Antibody Fv designs against a Dysosmobacter DNA-binding protein

A helical phenylalanine, set among acidic side chains, marked the site on this target, a DNA-binding protein from Dysosmobacter.

Target sequence: MSESRYYRDNLADILEFTEGRHLLSLEDVRRFTGIKKYSTLKNRFPFNGSKISAATLARSLSEVSK

Starting antibody Fv: VH: QVQLQESGPGLVKPSETLSLTCSVSGASVDDYHWIWIRQPAGKGLEWIGRFYSSDDIKYNPSLRSRVTMSVDTSKNQFSLKLTSVTAADTAVYYCARREYTYLLGRYRMYWGQGTLVTVSS VL: DIQMTQSPATLSASVGDRVSITCRASQSIDIYLAWYQQKPGKAPKLLIYKASTLQSGVPSRFSGSGSGSEFTLTISSLQPDDFAIYYCQQRGVTPSTFGQGTKVEIK

Here is the predicted structure of the unmutated complex.
């Protein structure tokens, strides 16, 4: 399954937050997720350098994490 | 608990500058989106602009030449200045905070109670 | 700027009625539409965001539908507390814009 059960909802929330921007900085992800620690963000999300696409972030957020 | 309270003079003379402050408790002005909205008596709502960061502020094009928004992190305040006011600027002014926190699954809009600004001689 | 047009401007109804308010955007805004309720002397209260997602604490008799350029707020059984002015707001394009409002009043 290429989409998780929450992917479309997460992408919509990200794009409402960014007002249509598809490329997010580390600071954008900090504010959107509420995760404050720099190392936690980099460990949890597949940044490419200092950026992550909205689609990639939405997929990462859609996984159930333990 | 997040609370927002507008303050400023209730009466402003034509051609002067309207200055309003939104005092914030229970949250930092450095997070989320901060918005000014106004409503003339008996009329609809008009979006004035929103603050995301010092490098990402958006203003309503109809007001762009007269409006400035800023944040003072030391006082935890979100401010509005509107220059060269006329009677058309008479309205209730609201500050608001748009919050989405993914970890909490929380989407919220926080509004101040509003403050009336009258532009009159 | 995207113009948001609400209809009707005024809606007279009785307690228990099913009522619907429509909001039309001059361009597609996808699902980035919010509905607000406002009572005299009070700030607006968010009811619905992303066209159909009910805000926490809002009664389930409120529902939203639509996407693109046509949106509907429905109150399934009108209650005394629901007599107010309702606004739609688009957040898909800057500047964000509001509809002119719909007053729901007692018949």
């Amino acid at each position: 399954m290429s989409e998780s059960r929450y992917y479309r909802d997460n992408l919509a929330d990200i794009l409402e937050f960014t007002e249509g921007r598809h490329l997010l900085s580390l600071e954008d992800v900090r504010r959107f997720t509420g995760i404050k620690k720099y190392s936690t963000l980099k460990n949890r999300f597949p940044f490419n350098g200092s950026k992550i696409s909205a689609a990639t972030l939405a997929r990462s957020l859609s996984e159930v994490s333990k | 608990q997040v609370q927002l309270q507008e303050s400023g003079p209730g009466l402003v003379k034509p051609s002067e500058t309207l200055s309003l402050t939104c005092s914030v408790s229970g949250a930092s002005v450095d997070d989320y989106h901060w918005i000014w909205i106004r409503q003339p008596a008996g009329k609809g709502l008009e979006w004035i602009g929103r603050f995301y960061s010092s490098d990402d502020i958006k203003y309503n094009p109809s007001l762009r030449s007269r409006v400035t928004m800023s944040v003072d992190t030391s006082k935890n305040q979100f401010s509005l200045k509107l220059t060269s006011v006329t009677a058309a600027d008479t309205a209730v002014y609201y500050c608001a905070r748009r919050e989405y926190t993914y970890l909490l699954g929380r989407y919220r809009m926080y509004w101040g109670q509003g403050t009336l600004v009258t532009v009159s001689s | 700027d995207i113009q948001m047009t609400q209809s009707p401007a005024t809606l007279s109804a009785s307690v228990g009625d099913r009522v619907s308010i429509t909001c039309r955007a001059s361009q597609s805004i996808d699902i980035y539409l919010a509905w607000y309720q406002q009572k005299p002397g009070k700030a607006p209260k968010l009811l619905i965001y992303k066209a159909s997602t009910l805000q926490s604490g809002v009664p389930s008799r409120f529902s939203g539908s639509g996407s693109g350029s046509e949106f509907t707020l429905t109150i399934s059984s009108l209650q005394p507390d629901d007599f107010a002015i309702y606004y739609c707001q688009q957040r898909g394009v800057t500047p964000s814009t509001f509809g002119q409002g719909t007053k729901v009043e007692i018949k």

Every structure and verdict here came from prediction, and no affinity was measured. Numbering runs sequentially along each chain, not by an antibody scheme.

In the starting model, that phenylalanine, Phe17, lay against heavy-chain His33 and Tyr52. Target Asp13, Glu16 and Glu19 formed salt bridges with the antibody, while CDR-H3 reached target Phe32.

1. Heavy-chain T101S was predicted to be harmless but was not kept. This CDR-H3 threonine had only grazed target Phe32, Thr33 and Gly34, and serine still brushed Phe32, so the methyl group apparently mattered little. A salt bridge from heavy-chain Asp31 to target Lys36 disappeared without evident cost.

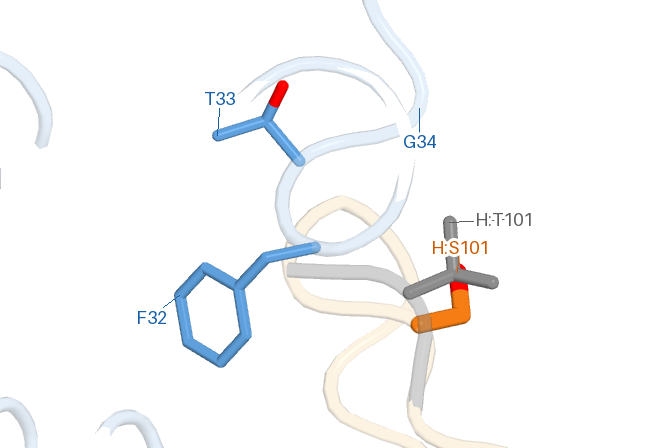
Heavy-chain T101S beside target Phe32, Thr33 and Gly34, with the old side chain gray, the new one orange and target residues blue. These views use one predicted model apiece and draw its polar contacts as dashes; the text follows the consensus of the predictions, so the two can differ.

2. Heavy-chain S53D ranked worse than the starting design. The CDR-H2 serine had made glancing contact with target Arg31. Aspartate might have paired with that arginine, but it could not be placed reliably, leaving the loss unexplained.

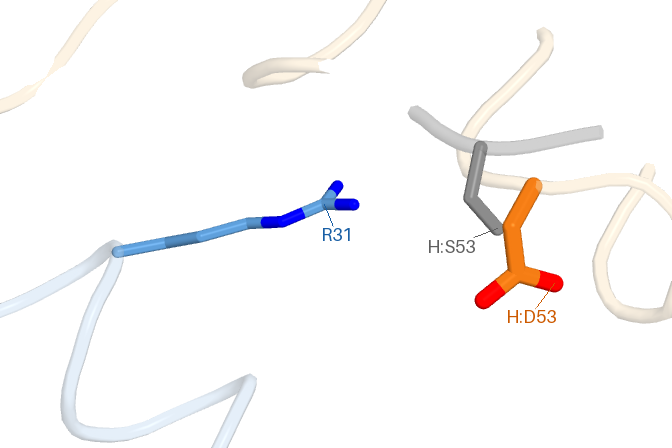
Heavy-chain S53D near target Arg31.

3. Heavy-chain Y52A gave a poorer predicted binder. Alanine kept the backbone hydrogen bond to target Arg31 but lost the ring's packing against Phe17 and Arg31 and the hydrogen bond to Asp28. New contacts elsewhere, including a salt bridge to target Arg21, evidently did not compensate.

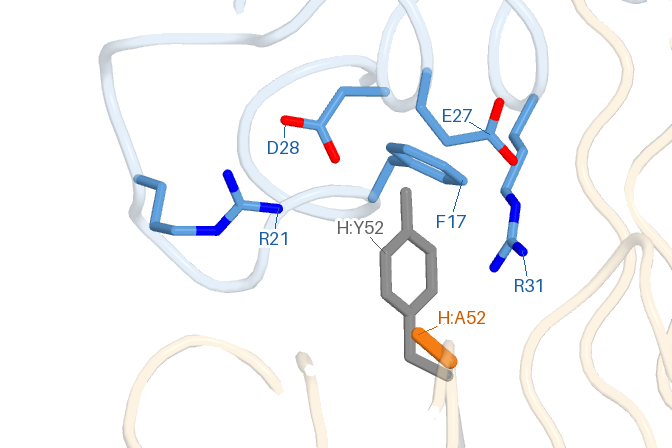
Heavy-chain Y52A with target Phe17, Asp28 and Arg31.

4. With light-chain Y32F the modelled interface improved, and this mutant became the incumbent. The CDR-L1 tyrosine had rested against target Glu16, whereas phenylalanine also reached Ala12 and Leu15. Dropping the hydroxyl probably let the ring settle onto this nonpolar patch of helix, although heavy-chain Leu103 lost some contacts.

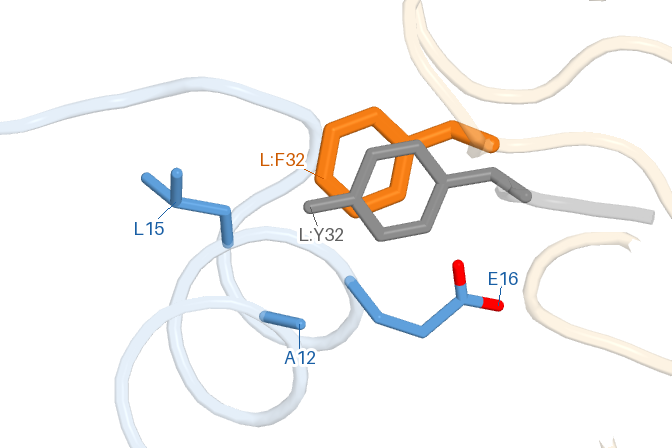
Light-chain Y32F with target Ala12, Leu15 and Glu16.

5. Heavy-chain Y100L was a predicted loss. Leucine in this CDR-H3 position still met target Asp13 and Phe32, but gave up the hydrogen bond to Asp13 and the contact with Phe17. A branched side chain may have fitted the target's aromatic pair less well than a flat ring.

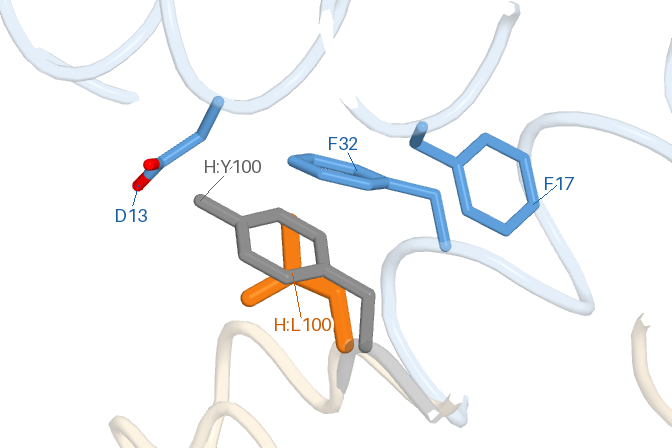
Heavy-chain Y100L with target Asp13, Phe17 and Phe32.

6. Heavy-chain H33Y/Y100F with light-chain T94L ranked better, and all three swaps were carried forward. In CDR-H1, Tyr33 preserved histidine's packing and hydrogen bond to the target's Phe17 backbone, and added contact with Glu19. Light-chain Leu94 also reached Glu19, where threonine had made no lasting contact. Heavy-chain Phe100 lost the bond to target Asp13 and the contact with Phe17. Fuller packing around Glu19 was a plausible cause, but no swap could be credited alone.

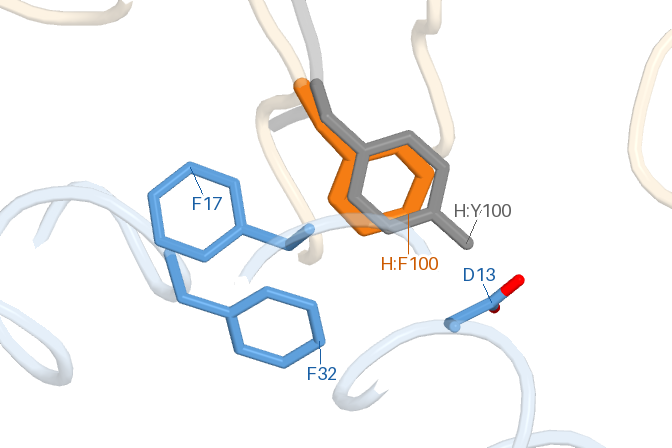
Heavy-chain Y100F with target Asp13, Phe17 and Phe32.

7. Heavy-chain Y33K/F100L/Y107W ranked far worse than the new incumbent. Lys33 traded ring packing against target Glu19 for a salt bridge, Leu100 touched target Asp13, Phe17 and Phe32, and Trp107 in CDR-H3 lost tyrosine's hydrogen bond and most of its contact with target Glu16. Poorer shape fit may have outweighed the added charge pairing, though the blame could not be divided.

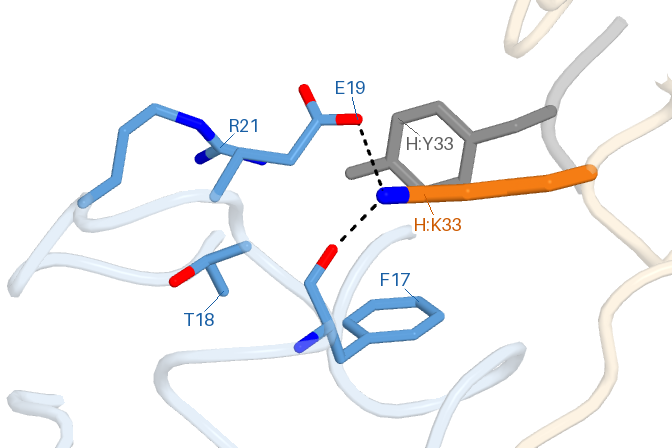
Heavy-chain Y33K with target Phe17, Thr18, Glu19 and Arg21.

8. Heavy-chain Y32S left the ranking about level, and the incumbent stayed. The CDR-H1 tyrosine had lain against target Phe17 and Arg31 and bonded to the Arg31 backbone, while serine scarcely reached Arg31. A new hydrogen bond from heavy-chain Arg98 to the target's Phe17 backbone may have offset the loss.

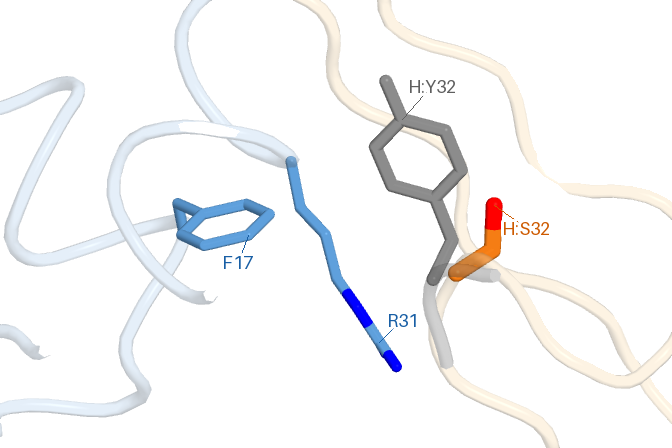
Heavy-chain Y32S beside target Phe17 and Arg31.

9. Heavy-chain Y102F was predicted to be neutral and was not adopted. This CDR-H3 residue kept its packing against target Asn10, Phe32 and Leu61 and its backbone bond to Phe32. Only the hydrogen bond to Asn10 went, suggesting that the hydroxyl was dispensable.

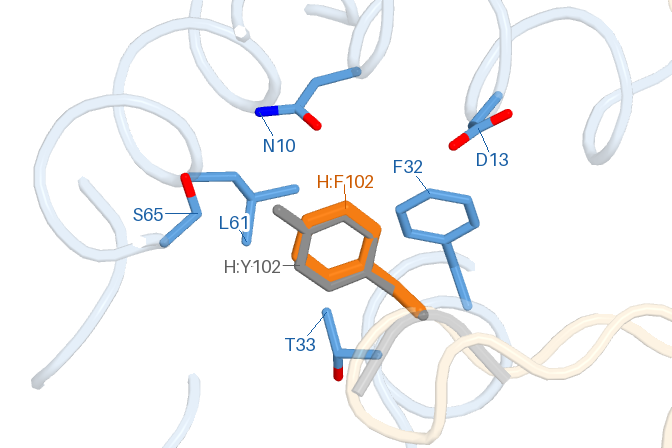
Heavy-chain Y102F with target Asn10, Phe32 and Leu61.

10. Heavy-chain Y107F made a better predicted binder, which took over as the incumbent. Tyrosine had touched and hydrogen-bonded to target Glu16, whereas phenylalanine spread across Asp13, Glu16 and Phe17. Heavy-chain Phe100 also regained target Phe17, while heavy-chain Tyr102 exchanged target Asn10 for Thr33. The closer cluster of rings seemed worth more than the lost hydrogen bonds.

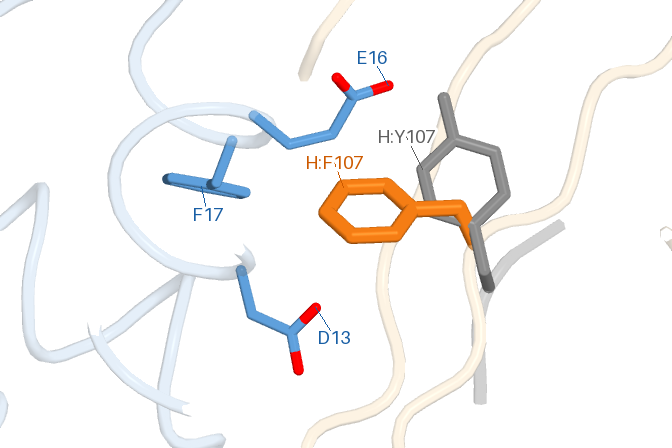
Heavy-chain Y107F with target Asp13, Glu16 and Phe17.

11. Light-chain Q55E ranked about the same and was set aside. Neither residue at this CDR-L2 position held a stable contact with the target, so the added charge was probably too remote to matter.

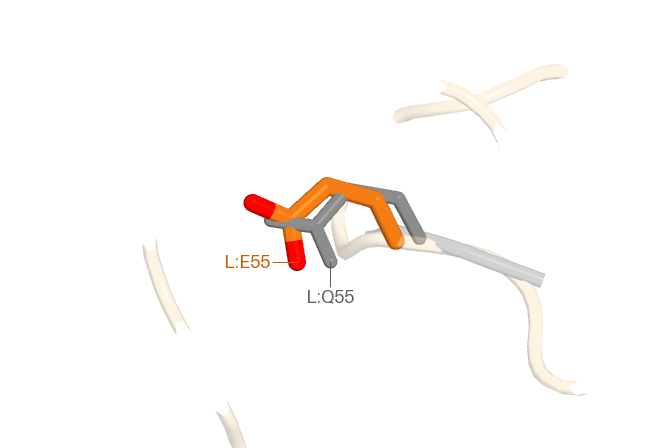
Light-chain Q55E, with no target residue near enough to draw.

12. Heavy-chain Y102F, repeated on the newer incumbent, was again predicted to be harmless, and tyrosine stayed. Both rings lay against target Phe32, Thr33 and Leu61, and this time the hydroxyl had no bond with the target to lose.

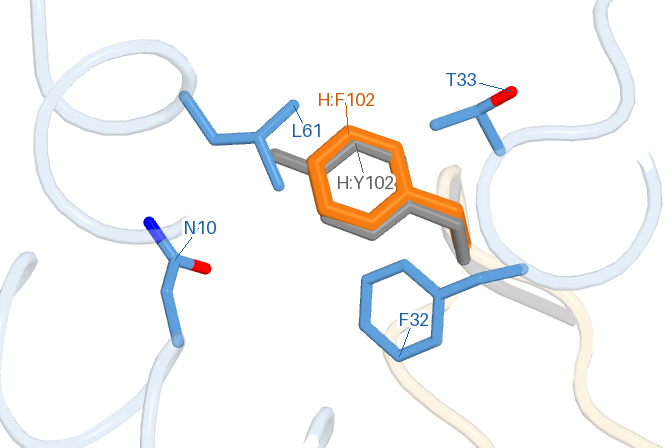
Heavy-chain Y102F with target Asn10, Phe32, Thr33 and Leu61.

13. The modelled interface deteriorated with heavy-chain S53Q. Where serine had skimmed target Arg31, glutamine pressed against Glu27 and Arg31, but neighbouring heavy-chain Tyr52 lost its backbone hydrogen bond to Arg31. Together with the aspartate mutant, this suggested little room for a larger side chain.

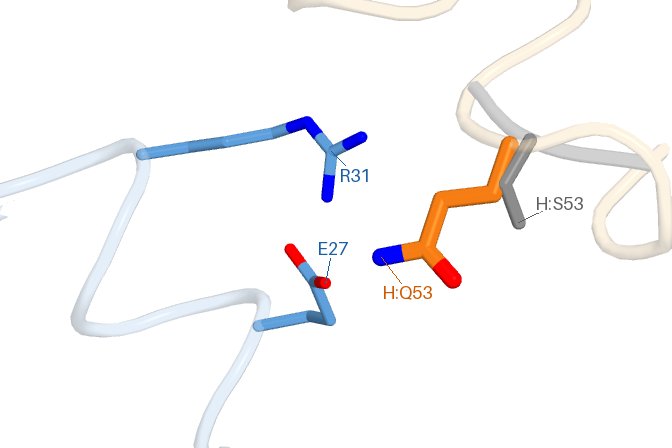
Heavy-chain S53Q beside target Glu27 and Arg31.

14. Heavy-chain F100Y made no real difference to the ranking, so phenylalanine remained. Tyrosine restored the hydrogen bond to target Asp13 and kept the packing against Asp13, Phe17 and Phe32. Given leucine's earlier result, the ring appeared to be what counted.

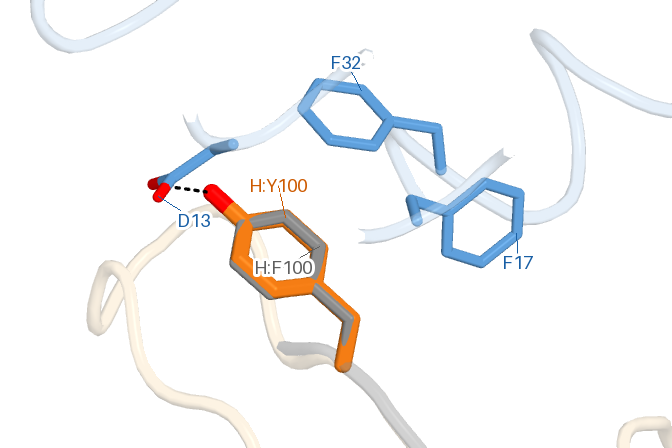
Heavy-chain F100Y with target Asp13, Phe17 and Phe32.

15. Heavy-chain D30S/M109D with light-chain R91K was predicted to be harmful. Heavy-chain Ser30 kept the backbone bond to target Arg31, position 109 still had no steady partner on the target, and light-chain Lys91 kept the salt bridge to target Glu16. Heavy-chain Tyr52 slipped off target Phe17, but the contacts did not reveal which swap was responsible.

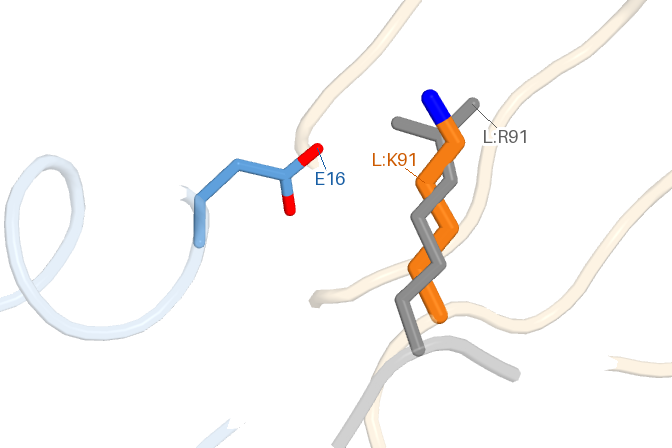
Light-chain R91K beside target Glu16.

16. Heavy-chain F100Y/F107Y with light-chain F32Y ranked worse. The heavy-chain tyrosines regained hydrogen bonds to target Asp13 and Glu16, yet both left Phe17, and light-chain Tyr32 left target Ala12. Since F100Y alone had been neutral, the other two hydroxyls were the likelier cause, consistent with mutants 4 and 10.

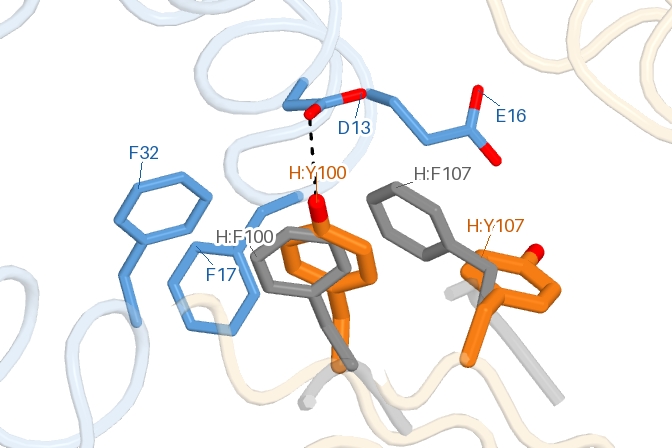
Heavy-chain F100Y/F107Y with target Asp13, Glu16, Phe17 and Phe32.

17. Heavy-chain Y33R/Y52V/S53D was a large predicted loss. Arg33 gained a salt bridge to target Glu19 but stopped packing against Phe17. Val52 still touched target Arg31, but lost Phe17, Asp28 and tyrosine's hydrogen bonds. Asp53 paired with target Arg31 while sitting near the like-charged Glu27. The new salt bridges apparently could not replace the rings around Phe17, though the swaps were not separated here.

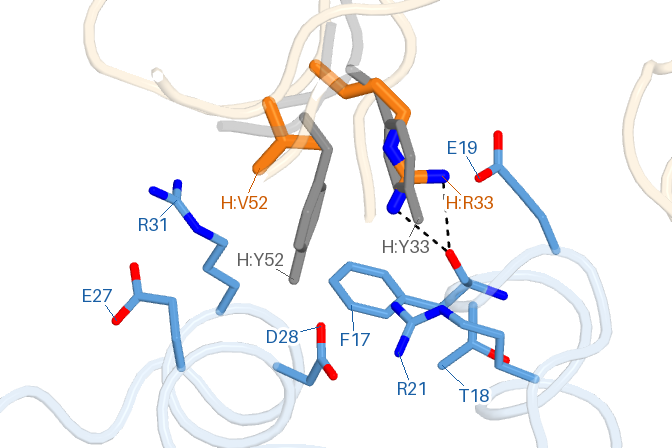
Heavy-chain Y33R/Y52V with target Phe17, Glu19, Asp28 and Arg31.

18. Light-chain Y49E produced a far poorer predicted binder. This framework tyrosine had only brushed target Glu16, but glutamate put a negative charge beside it. Repulsion from the acidic helix was the likely reason, even at such a peripheral position.

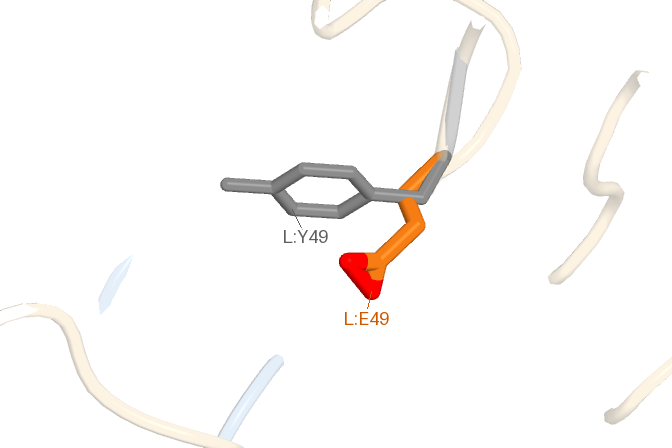
Light-chain Y49E, with the old binder laid onto the new pose and no target residue near enough to draw.

The best design was mutant 10, carrying heavy-chain H33Y/Y100F/Y107F and light-chain Y32F/T94L. It ranked far better than the start, and its interface was predicted with confidence.

Final sequence: VH: QVQLQESGPGLVKPSETLSLTCSVSGASVDDYYWIWIRQPAGKGLEWIGRFYSSDDIKYNPSLRSRVTMSVDTSKNQFSLKLTSVTAADTAVYYCARREFTYLLGRFRMYWGQGTLVTVSS VL: DIQMTQSPATLSASVGDRVSITCRASQSIDIFLAWYQQKPGKAPKLLIYKASTLQSGVPSRFSGSGSGSEFTLTISSLQPDDFAIYYCQQRGVLPSTFGQGTKVEIK

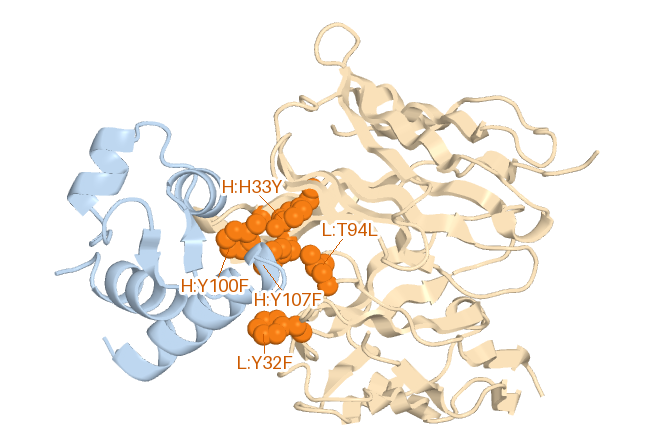
The final complex, with the target pale blue, the binder pale orange and side chains that differ from the start as orange spheres.

The predictions favored a binder that surrounded target Phe17 with aromatic rings, at heavy-chain positions 33, 52, 100 and 107. Tyrosine suited 52, where it also bonded to target Asp28, and 33, although that position was only changed in combination. Phenylalanine was preferred to tyrosine at heavy-chain 107 and light-chain 32, along the helix bearing target Glu16. Either ring served at heavy-chain 100 and 102, against target Phe32, while the ring at heavy-chain 32 was dispensable.

Around this core, the favored model kept heavy-chain Arg50, light-chain Lys50 and light-chain Arg91 paired with target Glu19, Asp13 and Glu16 respectively, with light-chain Leu94 against Glu19. The predictions weighed against replacing the core rings with aliphatic or charged side chains, enlarging heavy-chain Ser53, and placing an acid beside target Glu16.